# A minibinder against ZraR, edit by edit

The target is the transcriptional regulatory protein ZraR from Nitrososphaeria, or possibly one domain of it.

Target sequence: MGNNILIVDDDVGTALFFKICLEDVGHQVTIFNDPGSLLEEFEPGVYDLLITDIRMPRINGFELASRIRIMDSKIRICLATAFEEYYQSIIKSYSDLSFNCIIRKPINKDSFLEIVENRLKQPK

Starting binder, 65 residues: MNKENLTREEVKEIMKKHGERLAKYVPDATDEEIRSFLDNYFLDYPDYLDEALEIMKEVIKELKQ

In silico complex, binder last:
Amino acid sequence: MGNNILIVDDDVGTALFFKICLEDVGHQVTIFNDPGSLLEEFEPGVYDLLITDIRMPRINGFELASRIRIMDSKIRICLATAFEEYYQSIIKSYSDLSFNCIIRKPINKDSFLEIVENRLKQPK
Amino acid sequence: MNKENLTREEVKEIMKKHGERLAKYVPDATDEEIRSFLDNYFLDYPDYLDEALEIMKEVIKELKQ
């Protein structure tokens, strides 16, 4: 029995990697390559976890996470970030948001699953 | 993945499986998009990256026929 997991990442290769890792352990995964498309279709209460990239055109992952929380205060959220990106200062600017799941890309399967499974074990 | 346990044919079968999934979501995947997937998949085995990229490009090309 798996969880319903959303992935939002405009990098389709990374999104596919995450999907394969999660499906291999029994989760159901839906990918959106554009955060606007997710916002148009999102239904509160359907999904257990959002994994969103931070740096995306038009709507970044912090903005997406903020909007999703308004619609569903219980969904878990993990942020994904590239190791070499300067988003560390942006993450600091959003420290008042309770982001307790950070995925640093690139990441191997075992490390990715460890982070995600640990987040899923936490209450909402 | 253990490099010492993988043959070229085993890498090809793995790349065929993932190429099919990638082609479903991005029928015209660029080299950069394919490489992005492989960077994560082969993070611990970077010596396989160049060969895996070429194999996956071939698999995707065959699927688009």

The site centres on a hydrophobic helical surface formed by target Val12, Gly13, Leu16, Phe17 and Ile20. Around it lie the target's polar Asp11, Thr14, Lys19, Glu23 and Asp24, and a loop carrying Pro106, Ile107 and Asn108. The binder meets this surface with its first two helices and the loop between them.

Structures and outcomes alike are computed, with nothing measured in a laboratory. Each mutant is built on the running best, initially the starting binder, and compared with it. Edits carry forward only when a mutant becomes the running best.

## Leu22Val, Asn40Val and Asp44Ser

These edits are predicted to weaken binding greatly. Beforehand, binder Leu22 in helix 1 touches target Leu16. In helix 2, Asn40 hydrogen-bonds to the backbone of target Ile107, and Asp44 to target Asn108. The mutant cannot be placed reliably on the target. Shorter reach and lost hydrogen bonds are plausible causes, but no edit can be singled out.

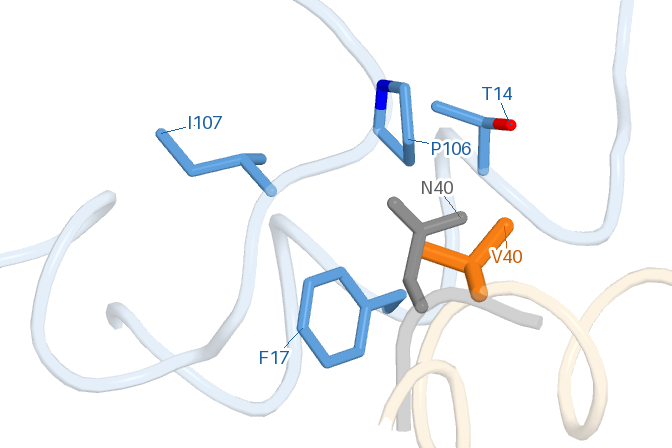
Asn40Val beside target Thr14, Phe17, Pro106 and Ile107, with the old side chain gray, the new one orange and target residues blue. In every panel, a dashed line is a polar contact in that particular model; the discussion ignores those that don't recur across predictions.

## Phe37His

Phe37His sharply weakens predicted binding. From helix 2, the phenylalanine covers target Gly13, Leu16, Phe17 and Ile20, whereas histidine yields no dependable complex. A smaller, more polar ring probably suits this hydrophobic centre poorly, since burying its nitrogens without partners is costly.

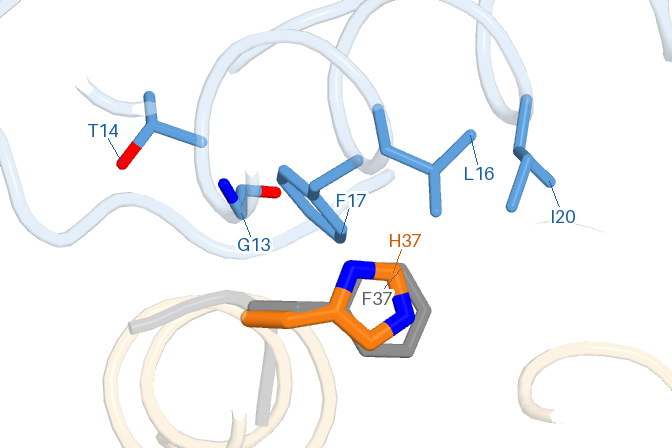
Phe37His with target Gly13, Leu16, Phe17 and Ile20.

## Asn40Phe

Binding is predicted to weaken with Asn40Phe. The asparagine rests against target Phe17 and Pro106 while bonding to the Ile107 backbone. Phenylalanine has no side-chain hydrogen-bond donor, which may contribute, although the mutant's placement is too uncertain to tell.

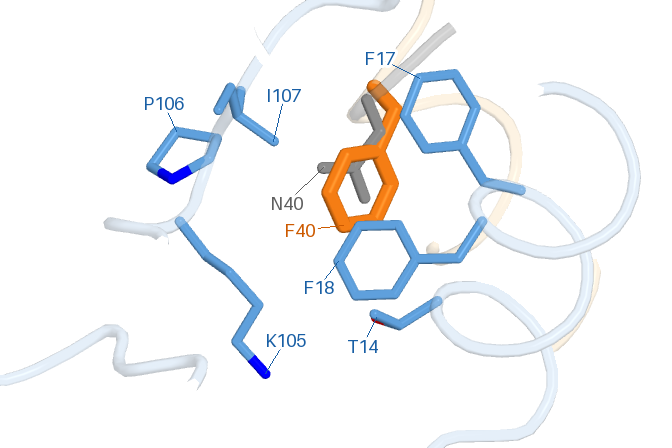
Asn40Phe near target Thr14, Phe17, Pro106 and Ile107.

## Arg21Glu, Leu43Ile and Asp44Gly

This combination is expected to weaken binding. Binder Arg21, in helix 1, forms a salt bridge with target Glu23, while Leu43 and Asp44 in helix 2 hold the target loop around Asn108. The new contacts are unresolved. Charge reversal could repel Glu23, and the other edits could loosen the hold on the loop.

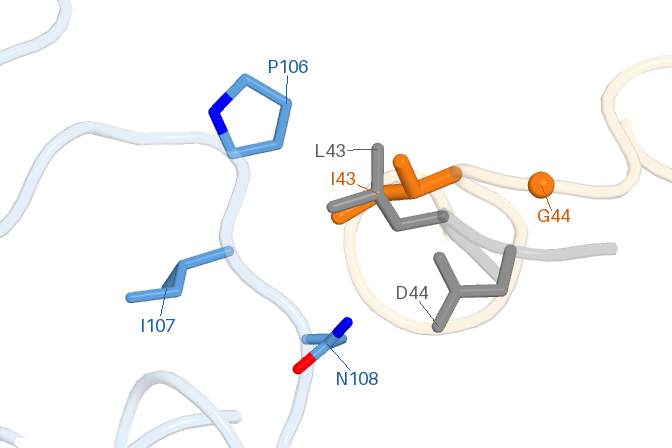
Leu43Ile and Asp44Gly beside target Pro106, Ile107 and Asn108.

## Ala52Ser

Ala52Ser is predicted to strengthen binding, and the mutant becomes the running best. Neither residue at this helix 3 position keeps contact with the target. Elsewhere, hydrogen bonds appear from binder Tyr25 to target Asn33 and from binder Asn40 to target Thr14. The effect seems indirect, and the contacts do not show how it arises.

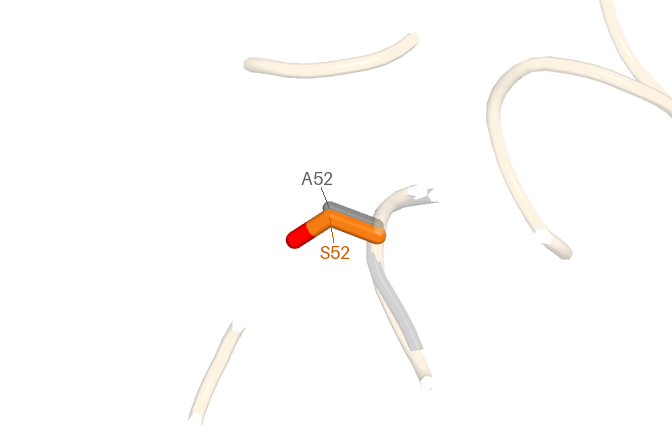
Ala52Ser, with no target residue near enough to draw.

## Asn40Tyr

Predicted binding weakens with Asn40Tyr. In the running best, the small amide links target Thr14 and the Ile107 backbone; the mutant has no trustworthy docking arrangement. The bulky ring may be hard to accommodate among its present neighbours.

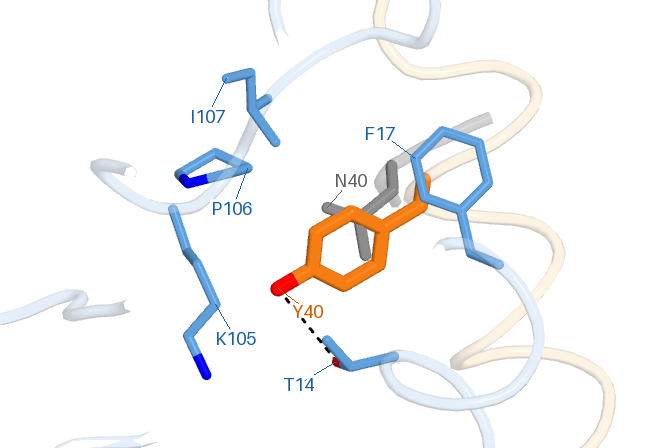
Asn40Tyr with target Thr14, Phe17, Pro106 and Ile107.

## Arg21Phe

Arg21Phe is predicted to weaken binding severely. The arginine lies against target Ile20 and now pairs with both Glu23 and Asp24. Where the mutant sits is unclear. Phenylalanine offers hydrophobic surface but no charge, so it probably serves this acidic edge poorly.

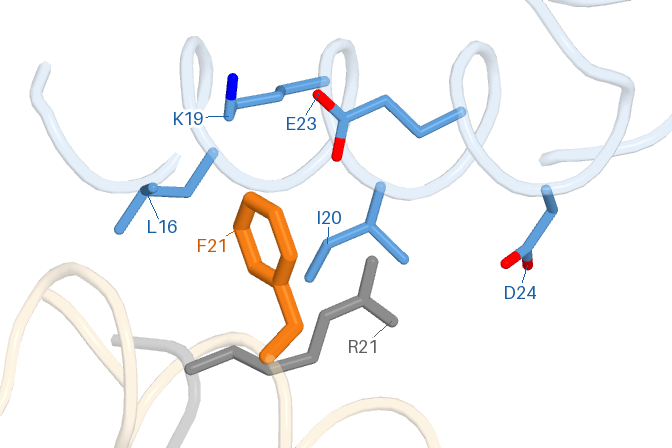
Arg21Phe near target Ile20, Glu23 and Asp24.

## Asn40Asp

With Asn40Asp, modelled binding is much weaker. The links to target Thr14 and Ile107 give way to an ill-defined complex. Aspartate has nearly the shape of asparagine, but it is charged and lacks the amide donor. Burying that charge beside target Phe17 and Pro106 is a likely penalty.

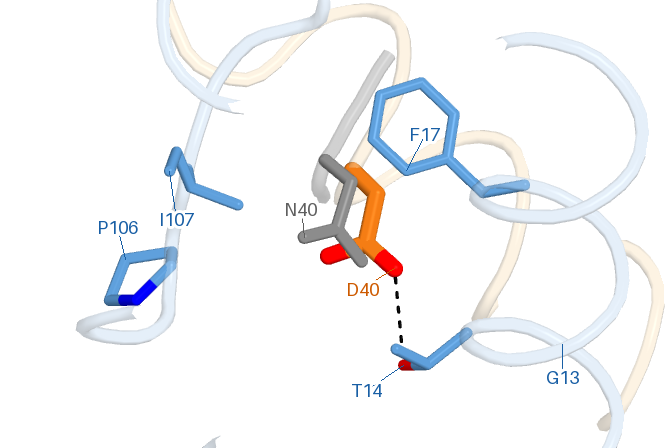
Asn40Asp beside target Thr14, Phe17, Pro106 and Ile107.

## Tyr25Thr and Asn40Val

Together these edits greatly weaken predicted binding. Binder Tyr25, in helix 1, reaches target Val12, Leu16 and Ile31 and bonds to Asn33. No reliable interface emerges for the mutant. Threonine probably falls short of those partners, and valine cannot reproduce the side-chain hydrogen bonds of binder Asn40.

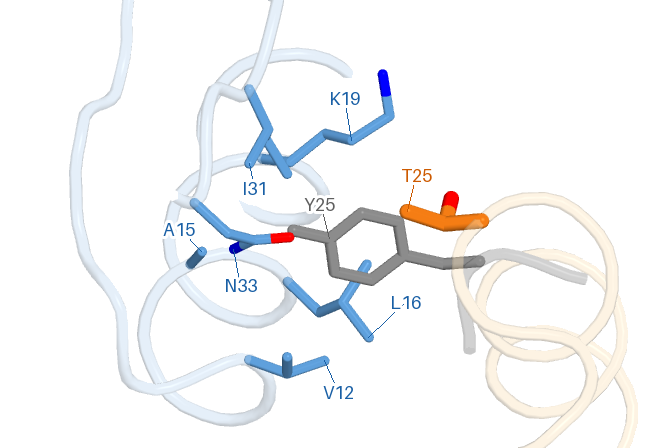
Tyr25Thr with target Val12, Leu16, Ile31 and Asn33.

## Arg21Tyr and Asn40Ile

Binding is expected to weaken substantially with this pair. The edits remove the charge that pairs with target Glu23 and Asp24 and the amide that bonds to target Thr14 and Ile107. Either loss could matter, and the mutant's contacts cannot be read with confidence.

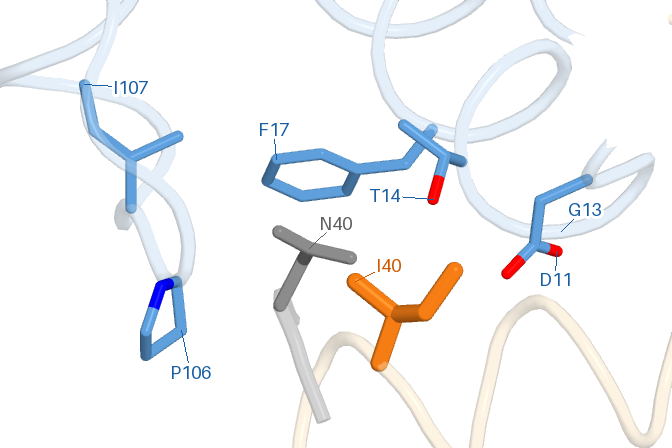
Asn40Ile near target Thr14, Phe17, Pro106 and Ile107.

## Tyr25Arg, Ser36Leu and Asn40Leu

These edits are predicted to weaken binding sharply. Binder Ser36 normally hydrogen-bonds to target Asp11 and Thr14, one helical turn from binder Asn40. The mutant's position is uncertain. Two leucines may leave that polar patch unsatisfied, while arginine puts a charge where a ring met target Val12 and Leu16.

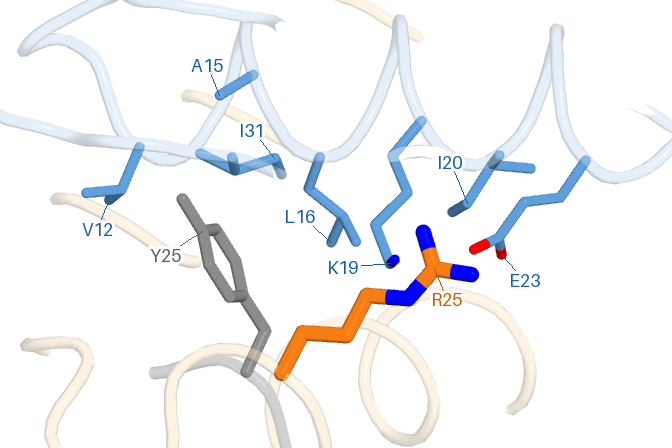
Tyr25Arg, with the mutant laid onto the earlier design's pose, near target Val12, Leu16, Lys19 and Glu23.

## Arg21Lys and Tyr41Arg

Predicted binding weakens greatly in this mutant. Binder Arg21 had paired with the target's acidic edge, and Tyr41 in helix 2 had leaned on target Phe17; no credible arrangement replaces this. Lysine keeps the charge with less reach, and arginine brings charge to a hydrophobic contact. Either could be responsible.

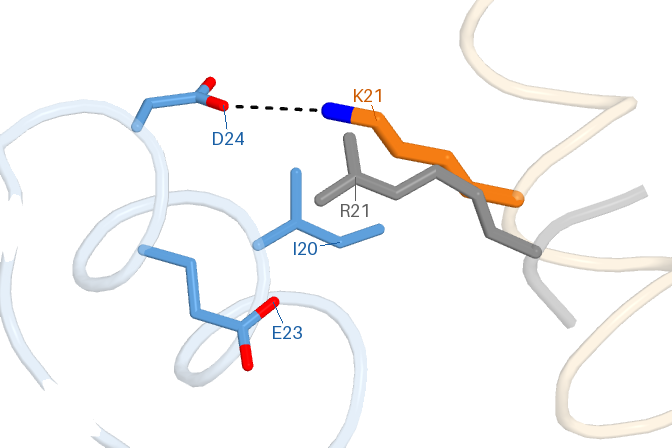
Arg21Lys beside target Ile20, Glu23 and Asp24.

## His18Asn and Asn40Gly

This pair leaves predicted binding about unchanged, and the running best stands. Binder position 18, in helix 1, loses its contact with target Ile20, and Gly40 only grazes target Phe17, Ile107 and Asn108. Polar links to target Glu23, Asn33 and Thr14 disappear, while binder Asp44 gains packing against Asn108. The contacts do not explain this tolerance, but it suggests that the Asn40 hydrogen bonds are dispensable here.

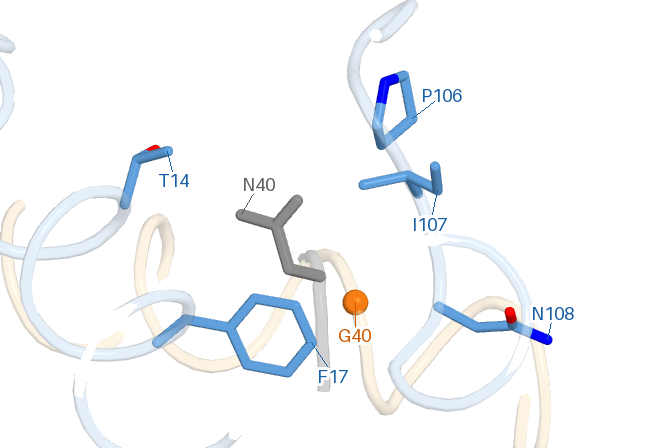
Asn40Gly with target Thr14, Phe17, Ile107 and Asn108.

## Asn40Tyr and Tyr41Leu

These edits make little difference to predicted binding and are not kept. Binder Tyr40 settles against target Thr14, Phe17 and Pro106 without the former hydrogen bonds, and Leu41 only brushes Phe17. Because Asn40Tyr alone fares worse on the same background, the smaller neighbour appears to compensate, perhaps by making room for the ring.

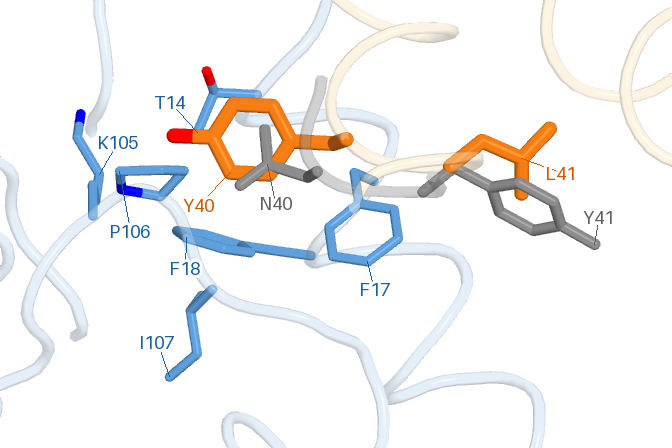
Asn40Tyr and Tyr41Leu near target Thr14, Phe17 and Pro106.

## Leu22Met and Glu33Ala

This pair is predicted to strengthen binding greatly, and both edits enter the running best. Binder Met22 touches target Leu16 as leucine did. In helix 2, Ala33 skims target Val12 and Gly13, where glutamate had pressed on Val12, and binder Arg21 loses its bridge to target Glu23. The contacts alone do not explain the gain. Flexible methionine may fit better, or alanine may spare the cost of a charge beside hydrophobic surface.

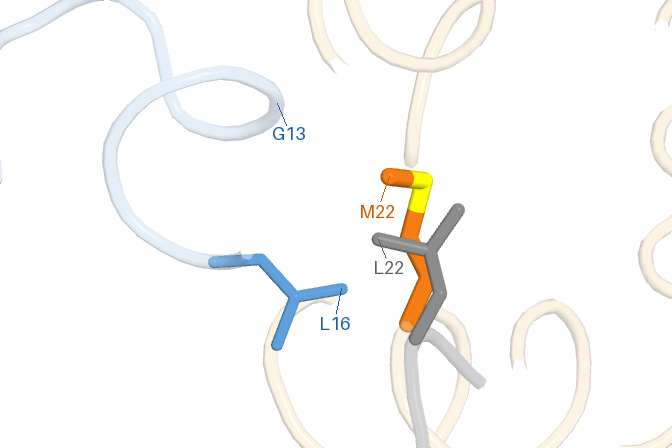
Leu22Met beside target Gly13 and Leu16.

## Val26Thr, Glu32Ser and Asn40His

Predicted binding strengthens with these edits, and all three are carried forward. Binder His40 retains the hydrogen bonds to target Thr14 and Ile107, stays against Phe17 and Pro106, and adds packing on Thr14. Loop residue 26 exchanges target Val12 for Leu16, while position 32 in helix 2 has no lasting contact before or after. Binder Tyr25 gains target Ile20 and a hydrogen bond to Glu23, and binder Ala33 settles on Val12. Histidine plausibly helps by combining a ring with polar atoms, though its share is not isolated.

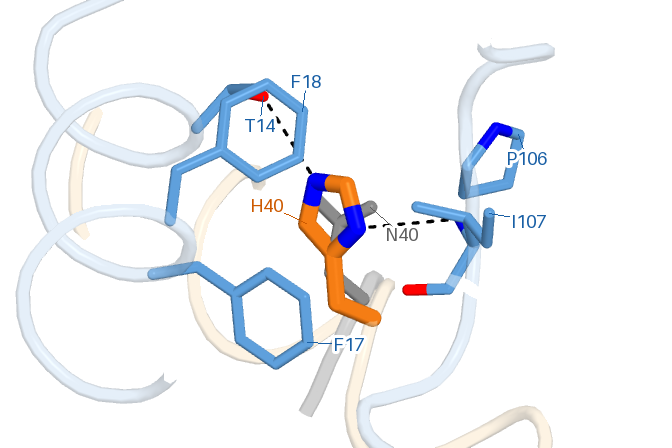
Asn40His with target Thr14, Phe17, Pro106 and Ile107.

## Lys24Gly, Tyr25Leu and Met56Phe

These edits are expected to weaken binding severely. Binder Tyr25 had spanned target Leu16, Lys19 and Ile20 and bonded to Glu23; leucine reaches only Val12 and Leu16. Binder Thr26 and Ala33 also lose their packing. Gly24 in helix 1 gains only a faint touch on target Leu16, and position 56 in helix 3 stays out of the interface. Losing tyrosine is a likely cause, though glycine may also destabilize the helix.

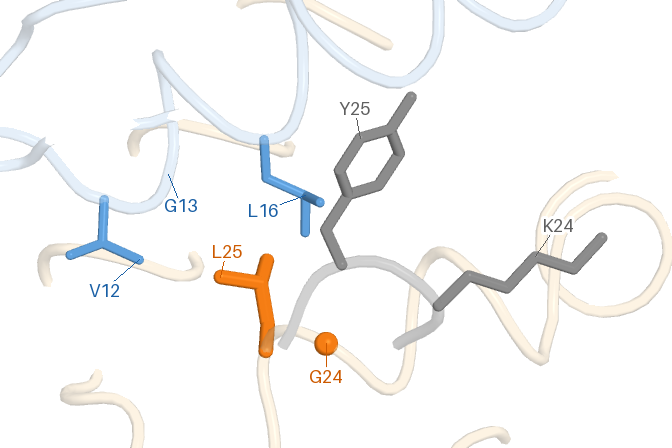
Tyr25Leu and Lys24Gly, with the old binder laid onto the new pose, near target Val12, Gly13 and Leu16.

## Ile14Arg, Tyr25Leu and Pro27Ala

Modelled binding is far weaker with this combination. The binder shifts, and Leu25 keeps none of the tyrosine's steady contacts. Binder Ala33 loses packing on target Val12, as does His40 on target Thr14. Binder positions 14, in helix 1, and 27, in the loop, hold no target contact in either design, so any effect of theirs is presumably through the fold.

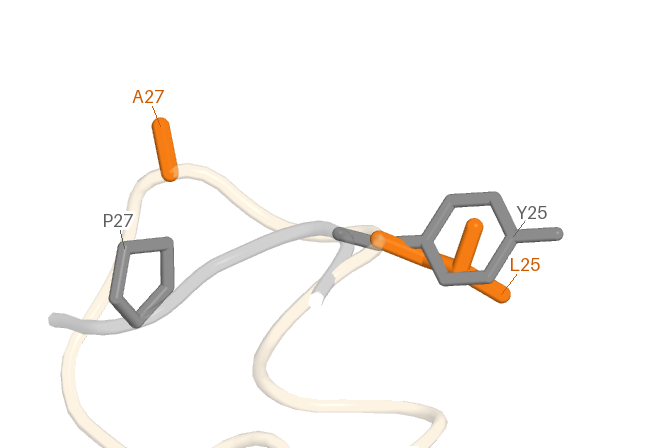
Tyr25Leu and Pro27Ala, with the old binder laid onto the new pose and no target residue near enough to draw.

## The overall best design

The best design carries Leu22Met, Val26Thr, Glu32Ser, Glu33Ala, Asn40His and Ala52Ser. Its interface is confidently modelled, and its predicted binding is much stronger than that of the starting binder.

Final sequence: MNKENLTREEVKEIMKKHGERMAKYTPDATDSAIRSFLDHYFLDYPDYLDESLEIMKEVIKELKQ

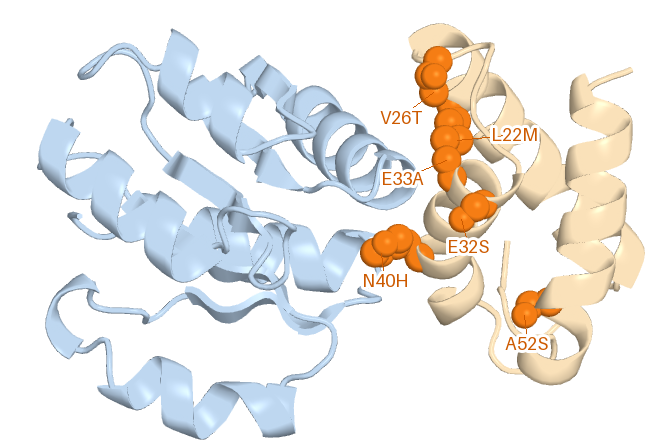
The final complex, with the target pale blue, the binder pale orange and side chains that differ from the start as orange spheres.

## What ZraR wants from a binder

The predictions favor a hydrophobic centre with polar partners around it. Binder Phe37 covers target Gly13, Leu16, Phe17 and Ile20, supported by binder Met22 on Leu16 and Tyr41 on Phe17. At the acidic edge, binder Arg21 and Tyr25 each combine packing with a polar link, to target Asp24 and Glu23 respectively. Binder Ser36 bonds to target Asp11, and binder Leu43 and Asp44 hold the target loop, though these three are edited only in combinations.

Binder position 40 does best with histidine or asparagine, which can pack and hydrogen-bond at once. Glycine and tyrosine are tolerated there alongside particular second edits. Met22 with a small Ala33 is favored as a pair, and Ser52 appears to help from outside the interface.

The predictions disfavor histidine at binder position 37, phenylalanine at 21, and aspartate at 40, as well as a lone change to phenylalanine or tyrosine at 40. Every mutant that replaces Arg21 or Tyr25, or puts valine, isoleucine or leucine at 40, also weakens predicted binding, although accompanying edits usually leave the cause uncertain.